# Shaping a minibinder against a putative pre-16S rRNA nuclease

A site that mixes aromatic rings, aliphatic side chains and charges poses a chemical problem: a binder must cover the nonpolar surface without depriving polar groups of partners. Our target, a putative bacterial pre-16S rRNA nuclease, offers such a site across loops, strands and helices. All structures and binding effects here are model predictions, and experiments might show something different.

Target sequence: MKYLGIDYGTRRLGLAVSGELDFSYPLAVIENTETLLSDIEKICKDNKIESIVIGESKDFAQNDNEIMTEVREFKAKLEESLGLPVHLHPEFLTSMEAERLQGSNSLNDASAAALILKSYLDTINNKNNNI

Starting binder, 85 residues: SKEMKEFKEVIEKVMIKYGVDATPEQLVKGAIEESKGYSEEVKKLVDEAIEKADKYSKENPDLSPPQVLGMAVEETEKEYLRKLQ

In silico complex, binder last:
Amino acid sequence: MKYLGIDYGTRRLGLAVSGELDFSYPLAVIENTETLLSDIEKICKDNKIESIVIGESKDFAQNDNEIMTEVREFKAKLEESLGLPVHLHPEFLTSMEAERLQGSNSLNDASAAALILKSYLDTINNKNNNI
Amino acid sequence: SKEMKEFKEVIEKVMIKYGVDATPEQLVKGAIEESKGYSEEVKKLVDEAIEKADKYSKENPDLSPPQVLGMAVEETEKEYLRKLQ
Repeated sequence: MKYLGIDYGTRRLGLAVSGELDFSYPLAVIENTETLLSDIEKICKDNKIESIVIGESKDFAQNDNEIMTEVREFKAKLEESLGLPVHLHPEFLTSMEAERLQGSNSLNDASAAALILKSYLDTINNKNNNI
Repeated sequence: SKEMKEFKEVIEKVMIKYGVDATPEQLVKGAIEESKGYSEEVKKLVDEAIEKADKYSKENPDLSPPQVLGMAVEETEKEYLRKLQ
């Protein structure tokens, strides 16, 4: 099953893709504009995406109501338009892993999406193992 | 297999480190350097993926270096699994 990982932002989205189950990599950074939904639809078709994972922030409770509202609306639009499953996945651990891999430099948006997707796939693999 | 999992982890770390703007040189040098802590089988898989990525970049000038390397990793895995049969 091929997945698209999304690091959702009000101005830009970082995108990543998975191969078979346990390999993910940065794909693109796109603008959050009026064409966002059609841009994502094209990317999903071109990359044969079967499921989507969107990062869910847990570190800013006071401000996450606005961005999480956008995220939930975007999720609903994707599910309706594409007919694909869309999952929210917490991204708090991915920031620490990204810093380890990139050093002290800022994380690229698409690399953040790849870490979100990797974390999600790891969670699925652990649940399937029941251990 | 352990070696295939380690090979994919090596490439994944490098691609995440450099992001979508990664150059072919960054990916090649990064993958070789990252593989130094691994077995000769892992290093061989890395070399095979690099060779495939070079071929695919010439055949697909519109694809980014990360996309080309991602294709190369997938094909390397398919060939590896066929050889085990």

The binder approaches with helix 1, the following loop and helix 4. Each candidate is made from the running best, initially this starting design.

## Candidate 1: K8H, G19N, G70E and E74G

The binder's Lys8 rests against target Phe23. Its Gly19 grazes target Pro26, Asn108 and Ser111, its Gly70 grazes target Phe23 and Tyr25, and its Glu74 grazes target Gly19. Carrying these changes, the binder is predicted to bind far worse than the running best.

His8 keeps the ring contact, Asn19 meets Pro26, and Glu70 presses against both aromatics. Burying a carboxylate there may be costly, but no single change can be blamed.

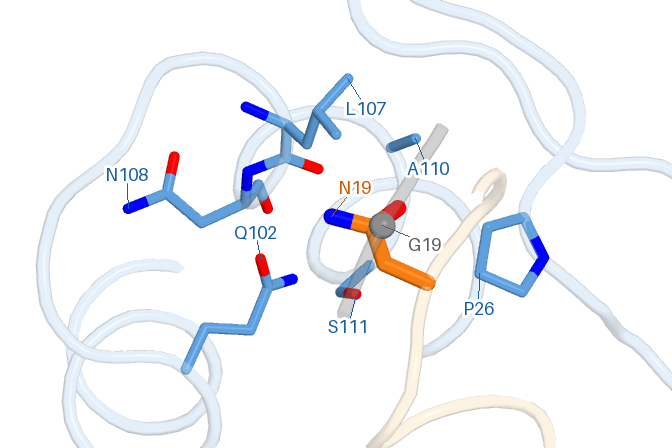
G19N near target Pro26, Asn108 and Ser111, with the old side chain gray, the new one orange and target residues blue. In every panel, a dashed line is a polar contact in that particular model; the text goes by what most predictions agree on, which may be fewer bonds.

## Candidate 2: E12D

Binder Glu12 touches target Phe23, hydrogen-bonds to the Ser24 backbone and forms a salt bridge with Lys118. After E12D, predicted binding deteriorates.

Aspartate keeps the salt bridge and ring contact but loses the hydrogen bond. One methylene shorter, it probably lacks the reach to serve every partner.

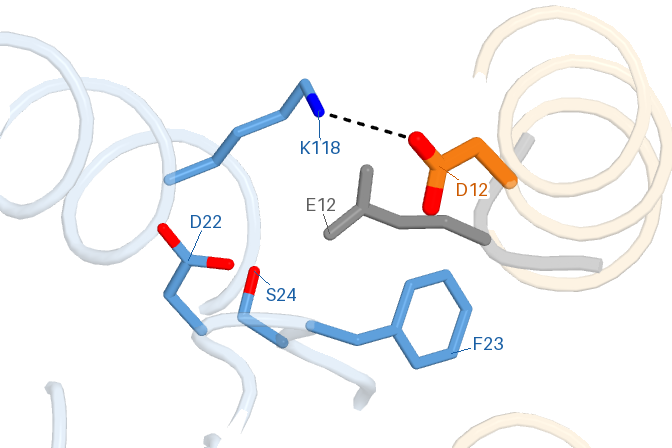
E12D beside target Phe23, Ser24 and Lys118.

## Candidate 3: V20P

Val20, in the binder's loop, lies against target Pro26, Leu27 and Ala28. Following V20P, the binder is expected to bind more tightly, and this becomes the running best.

Proline retains those neighbors and adds target Asn108 and Ala110. Its compact ring seems to suit the space, and its restricted backbone may help hold the loop in shape.

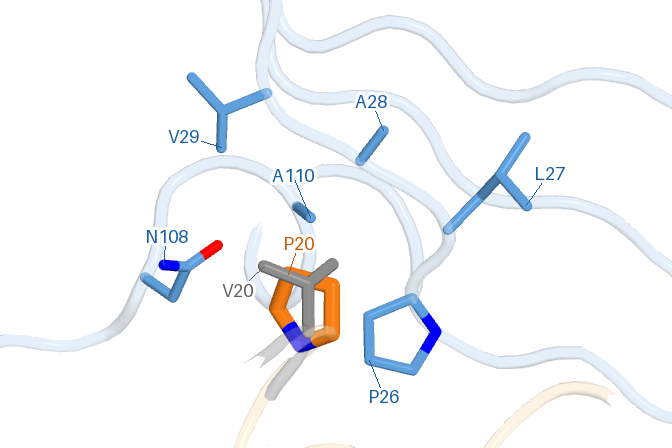
V20P among target Pro26, Leu27, Ala28, Asn108 and Ala110.

## Candidate 4: V73I

Val73, on the binder's helix 4, contacts target Phe23. The binder is changed by V73I, and what follows for predicted binding is impairment.

Isoleucine touches the same ring, while the backbone of binder Lys17 gains a hydrogen bond to target Gln102. These contacts do not explain the loss.

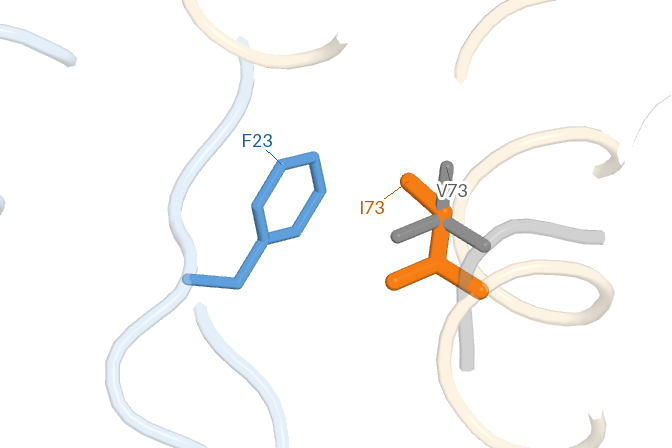
V73I against target Phe23.

## Candidate 5: G70A

Binder Gly70 only skims target Phe23 and Tyr25. Carrying G70A, the binder is modelled to bind better, so the running best now holds Pro20 and Ala70.

The new methyl group settles against Tyr25. It plausibly fills a small gap, and alanine also favors a helix more than glycine does.

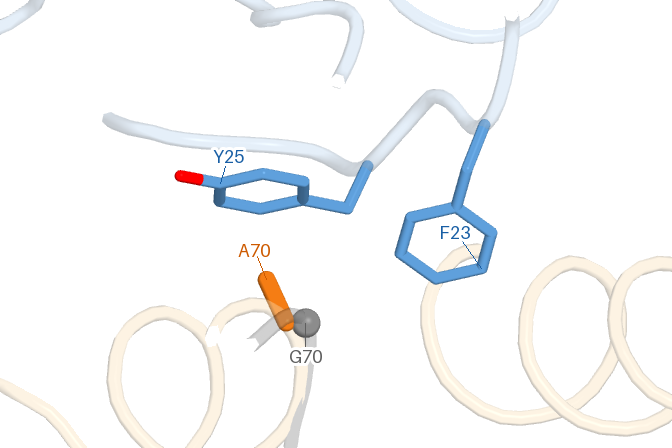
G70A beside target Phe23 and Tyr25.

## Candidate 6: P66V

Binder Pro66 makes glancing contact with target Tyr25 and Pro26. Computed binding after P66V remains comparable, and the running best stands.

Valine sits more firmly on Tyr25, and binder Met15 reaches target Pro26, but binder Lys8 loses a salt bridge with target Asp22. The gains and loss may cancel.

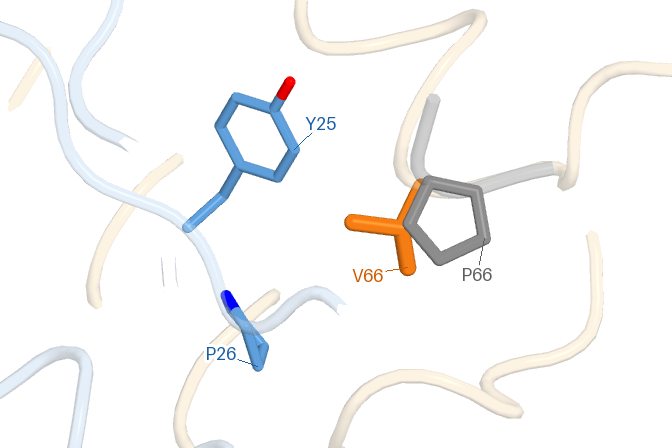
P66V beside target Tyr25 and Pro26.

## Candidate 7: G19D, P20L, Q67E and V73L

Binder Gly19 brushes target Pro26 and Ser111, while Pro20 nestles between the target's Pro26 stretch and Asn108 and Ala110. Binder Gln67 contacts target Leu27, and Val73 contacts Phe23. Following these changes, the binder is predicted to bind much less tightly.

Asp19 hydrogen-bonds to Asn108 and Ser111, but Leu20 misses Asn108 and Glu67 nearly lets go of Leu27. Leu73 stays on Phe23, which binder Ile11 leaves. The new hydrogen bonds apparently cannot offset the combined costs.

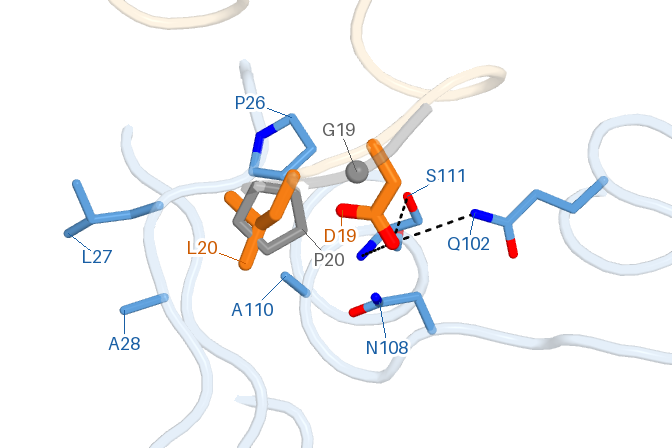
P20L and G19D near target Pro26, Leu27, Asn108 and Ser111.

## Candidate 8: V73I

Binder Val73 still leans on target Phe23, now with Ala70 a helical turn away. The binder is changed by V73I, with no net effect on predicted binding, and valine stays.

Ile73 keeps the ring contact while binder Lys8 and Ile11 lose theirs, perhaps because they compete for room. The same change was unfavorable alongside Gly70, suggesting that its effect depends on its neighbors.

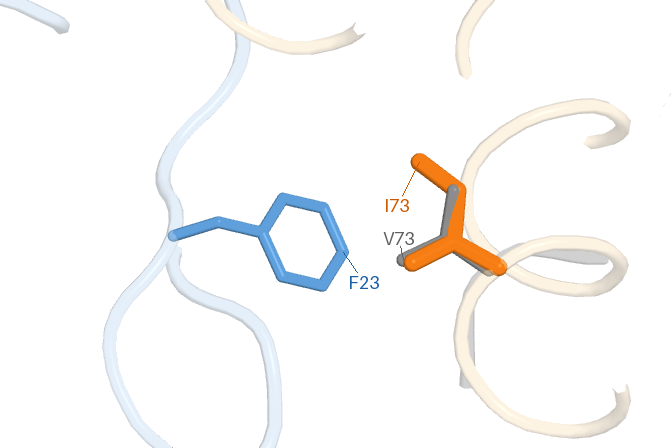
V73I next to target Phe23.

## Candidate 9: K8I, G19W, P20W and L81F

Binder Lys8 hydrogen-bonds to the target's Leu21 backbone, pairs with Asp22 and touches Phe23. Binder Gly19 and Pro20 sit by target Pro26, while Leu81 has no lasting contact. Carrying these changes, the binder is expected to bind far worse.

No reliable bound arrangement emerges, so new contacts cannot be assigned. Adjacent tryptophans could overcrowd a space that held glycine and proline, although the other changes may contribute.

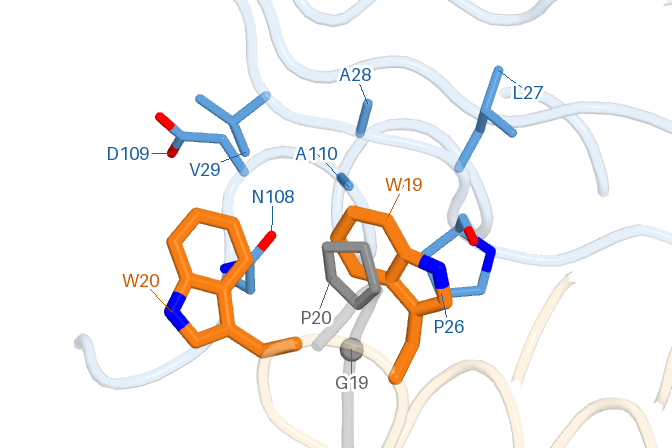
P20W and G19W, laid onto the earlier design's pose, near target Pro26, Ala28, Asn108 and Ala110.

## Candidate 10: K8L, I16E, K29D and E74D

Binder Lys8 engages target Leu21, Asp22 and Phe23. Binder Ile16 covers target Ala114 and Leu115 and hydrogen-bonds through its backbone to Ser111. Binder Lys29 has no steady partner, and Glu74 grazes target Glu20. After these changes, predicted binding deteriorates sharply.

Leu8 keeps only Phe23, Glu16 loses Ala114, and Asp29 stays free. Asp74 hydrogen-bonds to the Glu20 backbone, close to a like charge. Placing Glu16 against nonpolar Leu115 is a plausible, though unisolated, cause.

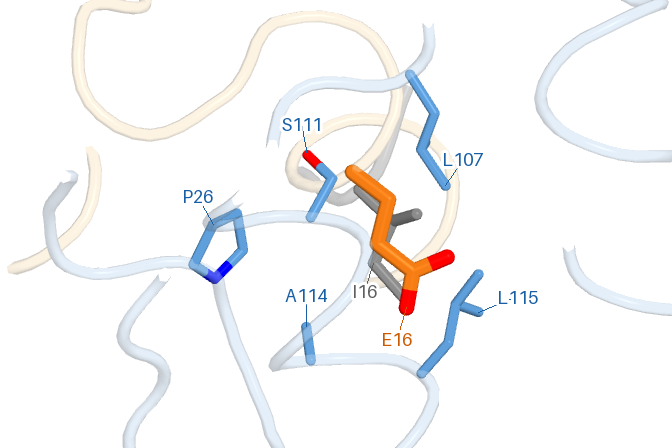
I16E near target Ser111, Ala114 and Leu115.

## Candidate 11: K78R

Binder Lys78, on helix 4, makes no persistent target contact. Following K78R, the binder is expected to bind as tightly as the running best, which is retained.

Arginine finds no partner either, although binder Ala70 now touches target Phe23. Exchanging one free positive charge for another probably matters little.

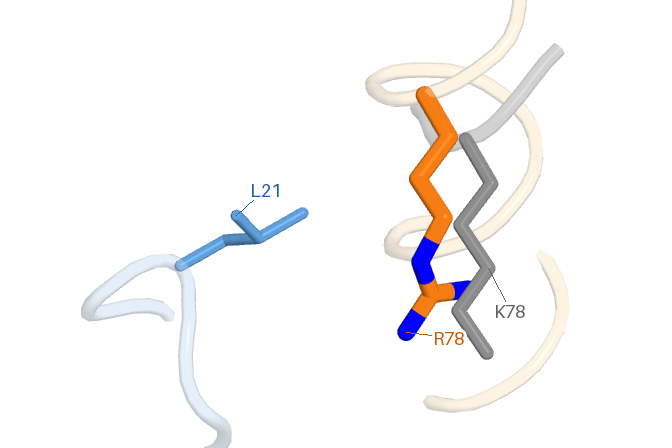
K78R with target Leu21 nearby.

## Candidate 12: D21N, P24Q, A70G and E74D

The binder's Asp21 and Pro24 have no regular partners, its Ala70 rests on target Tyr25, and its Glu74 skims target Glu20. These changes together have no net effect on computed binding and are not kept.

Asn21 and Gln24 remain free, and Gly70 withdraws from Tyr25. Asp74 contacts target Gly19 and Glu20, hydrogen-bonding to the latter's backbone. That may compensate for the missing methyl group, despite the neighboring negative charges.

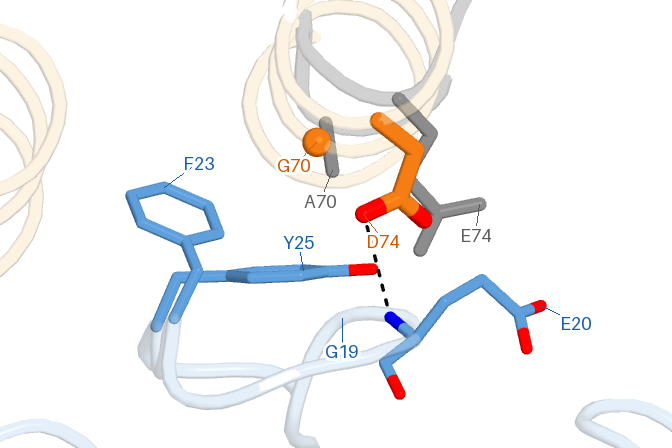
E74D and A70G near target Gly19, Glu20, Phe23 and Tyr25.

## Candidate 13: E12M

Binder Glu12 links target Phe23, the Ser24 backbone and Lys118. Carrying E12M, the binder is predicted to bind like the running best, so glutamate stays.

Methionine lies along all these residues without the hydrogen bond or salt bridge. Since the shorter aspartate kept its charge yet fared worse, reach seems more important here than charge.

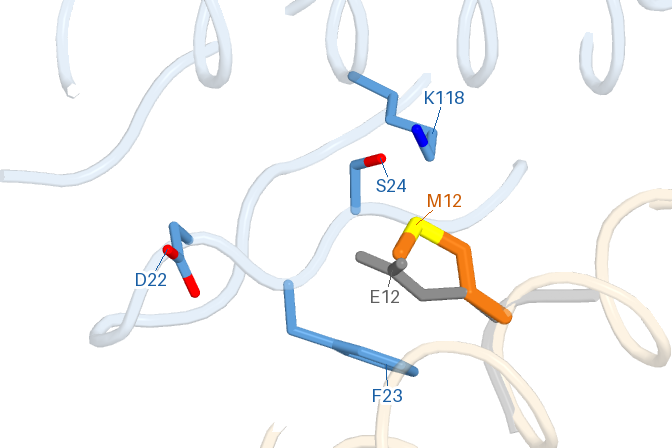
E12M beside target Phe23, Ser24 and Lys118.

## Candidate 14: A70R

Binder Ala70 sets its methyl group against target Tyr25. Modelled binding after A70R deteriorates greatly.

Arginine still touches Tyr25 but brings its positive charge near target Lys2. Repulsion and crowding are both plausible. Glutamate here also belonged to a much poorer candidate, consistent with a preference for something small and neutral.

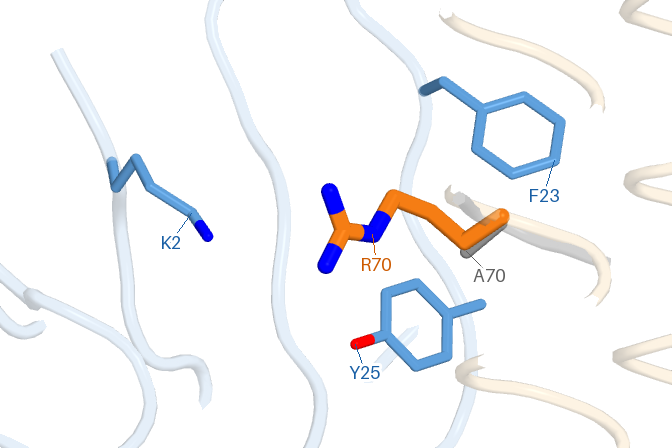
A70R near target Lys2, Phe23 and Tyr25.

## Candidate 15: K29N

Lys29, on the binder's helix 2, has no lasting contact with the target. Following K29N, the binder is predicted to bind about as tightly as before, and the change is set aside.

Asparagine is equally uninvolved, which likely explains the indifference.

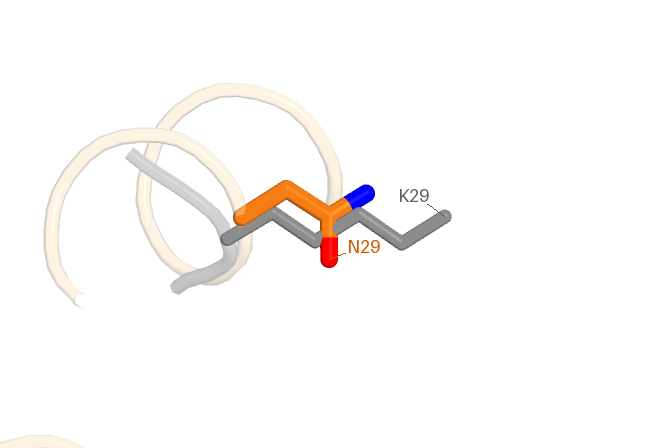
K29N, with no target residue close enough to draw.

## Candidate 16: E74S

Binder Glu74 lightly touches target Glu20. The binder is changed by E74S, with no net effect on expected binding, and the running best stands.

Serine just brushes target Leu21, and binder Lys8 loses its salt bridge to target Asp22. Glutamate probably contributes little here, so little is lost with it.

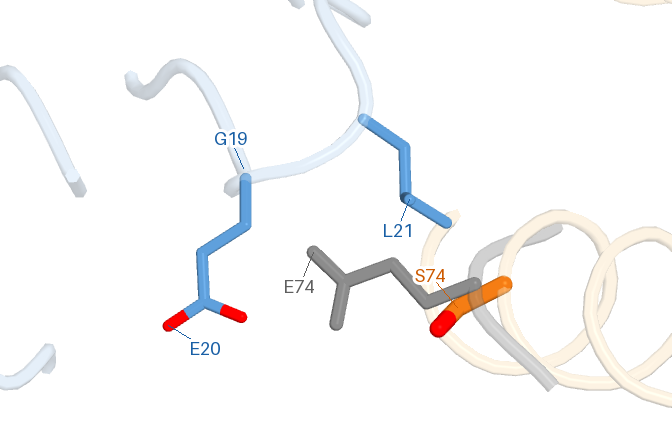
E74S near target Gly19, Glu20 and Leu21.

## Candidate 17: I11L, P66V, V73I and E74D

Binder Ile11 and Val73 contact target Phe23, Pro66 skims target Tyr25 and Pro26, and Glu74 grazes target Glu20. Carrying these changes, the binder is predicted to bind better and becomes the running best.

Leu11 leaves the interface, Val66 meets Tyr25, and Ile73, Asp74 and Ala70 all touch Phe23. Asp74 also hydrogen-bonds to the Glu20 backbone, despite their like charges. Helix 4 may now fit the aromatics more closely, but credit belongs to the set: neither P66V nor V73I helped alone.

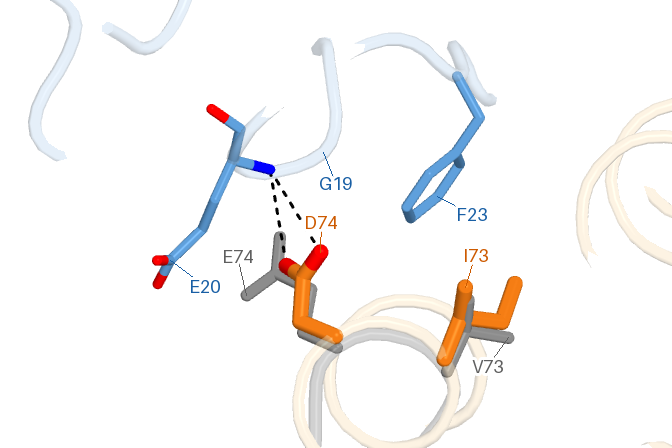
E74D and V73I near target Gly19, Glu20 and Phe23.

## What this target wants

The overall best is candidate 17, which carries I11L, V20P, P66V, G70A, V73I and E74D. It is predicted to bind far better than the starting design, with a confidently modelled interface.

Final binder: SKEMKEFKEVLEKVMIKYGPDATPEQLVKGAIEESKGYSEEVKKLVDEAIEKADKYSKENPDLSPVQVLAMAIDETEKEYLRKLQ

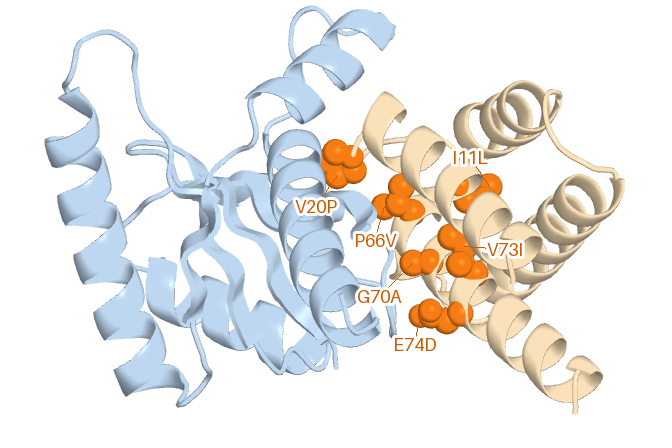
The final complex, with the target pale blue, the binder pale orange and side chains that differ from the start as orange spheres.

The predictions favor close, mostly nonpolar coverage of target Phe23 and Tyr25, supplied by binder Met15, Val66, Ala70 and Ile73. Position 70 does best small and neutral, while the preferred size at 73 depends on context. In the binder's loop, proline at 20 spans the surface from target Pro26 to Ala110. Binder Ile16 covers target Ala114 and Leu115, and Gln67 covers Leu27.

Binder position 12 favors a side chain long enough to span target Phe23, Ser24 and Lys118, with glutamate and methionine both serving. At the rim, binder Lys8 and Lys78 pair with target Asp22 and Glu20, and Asp74 bonds to the Glu20 backbone, though the value of these contacts is not isolated.

The predictions disfavor shortening binder position 12 to aspartate or placing arginine at 70. Less certainly, because the evidence comes from combined changes, they argue against acidic side chains at binder positions 16, 67 and 70 and against bulky ones at 19 and 20.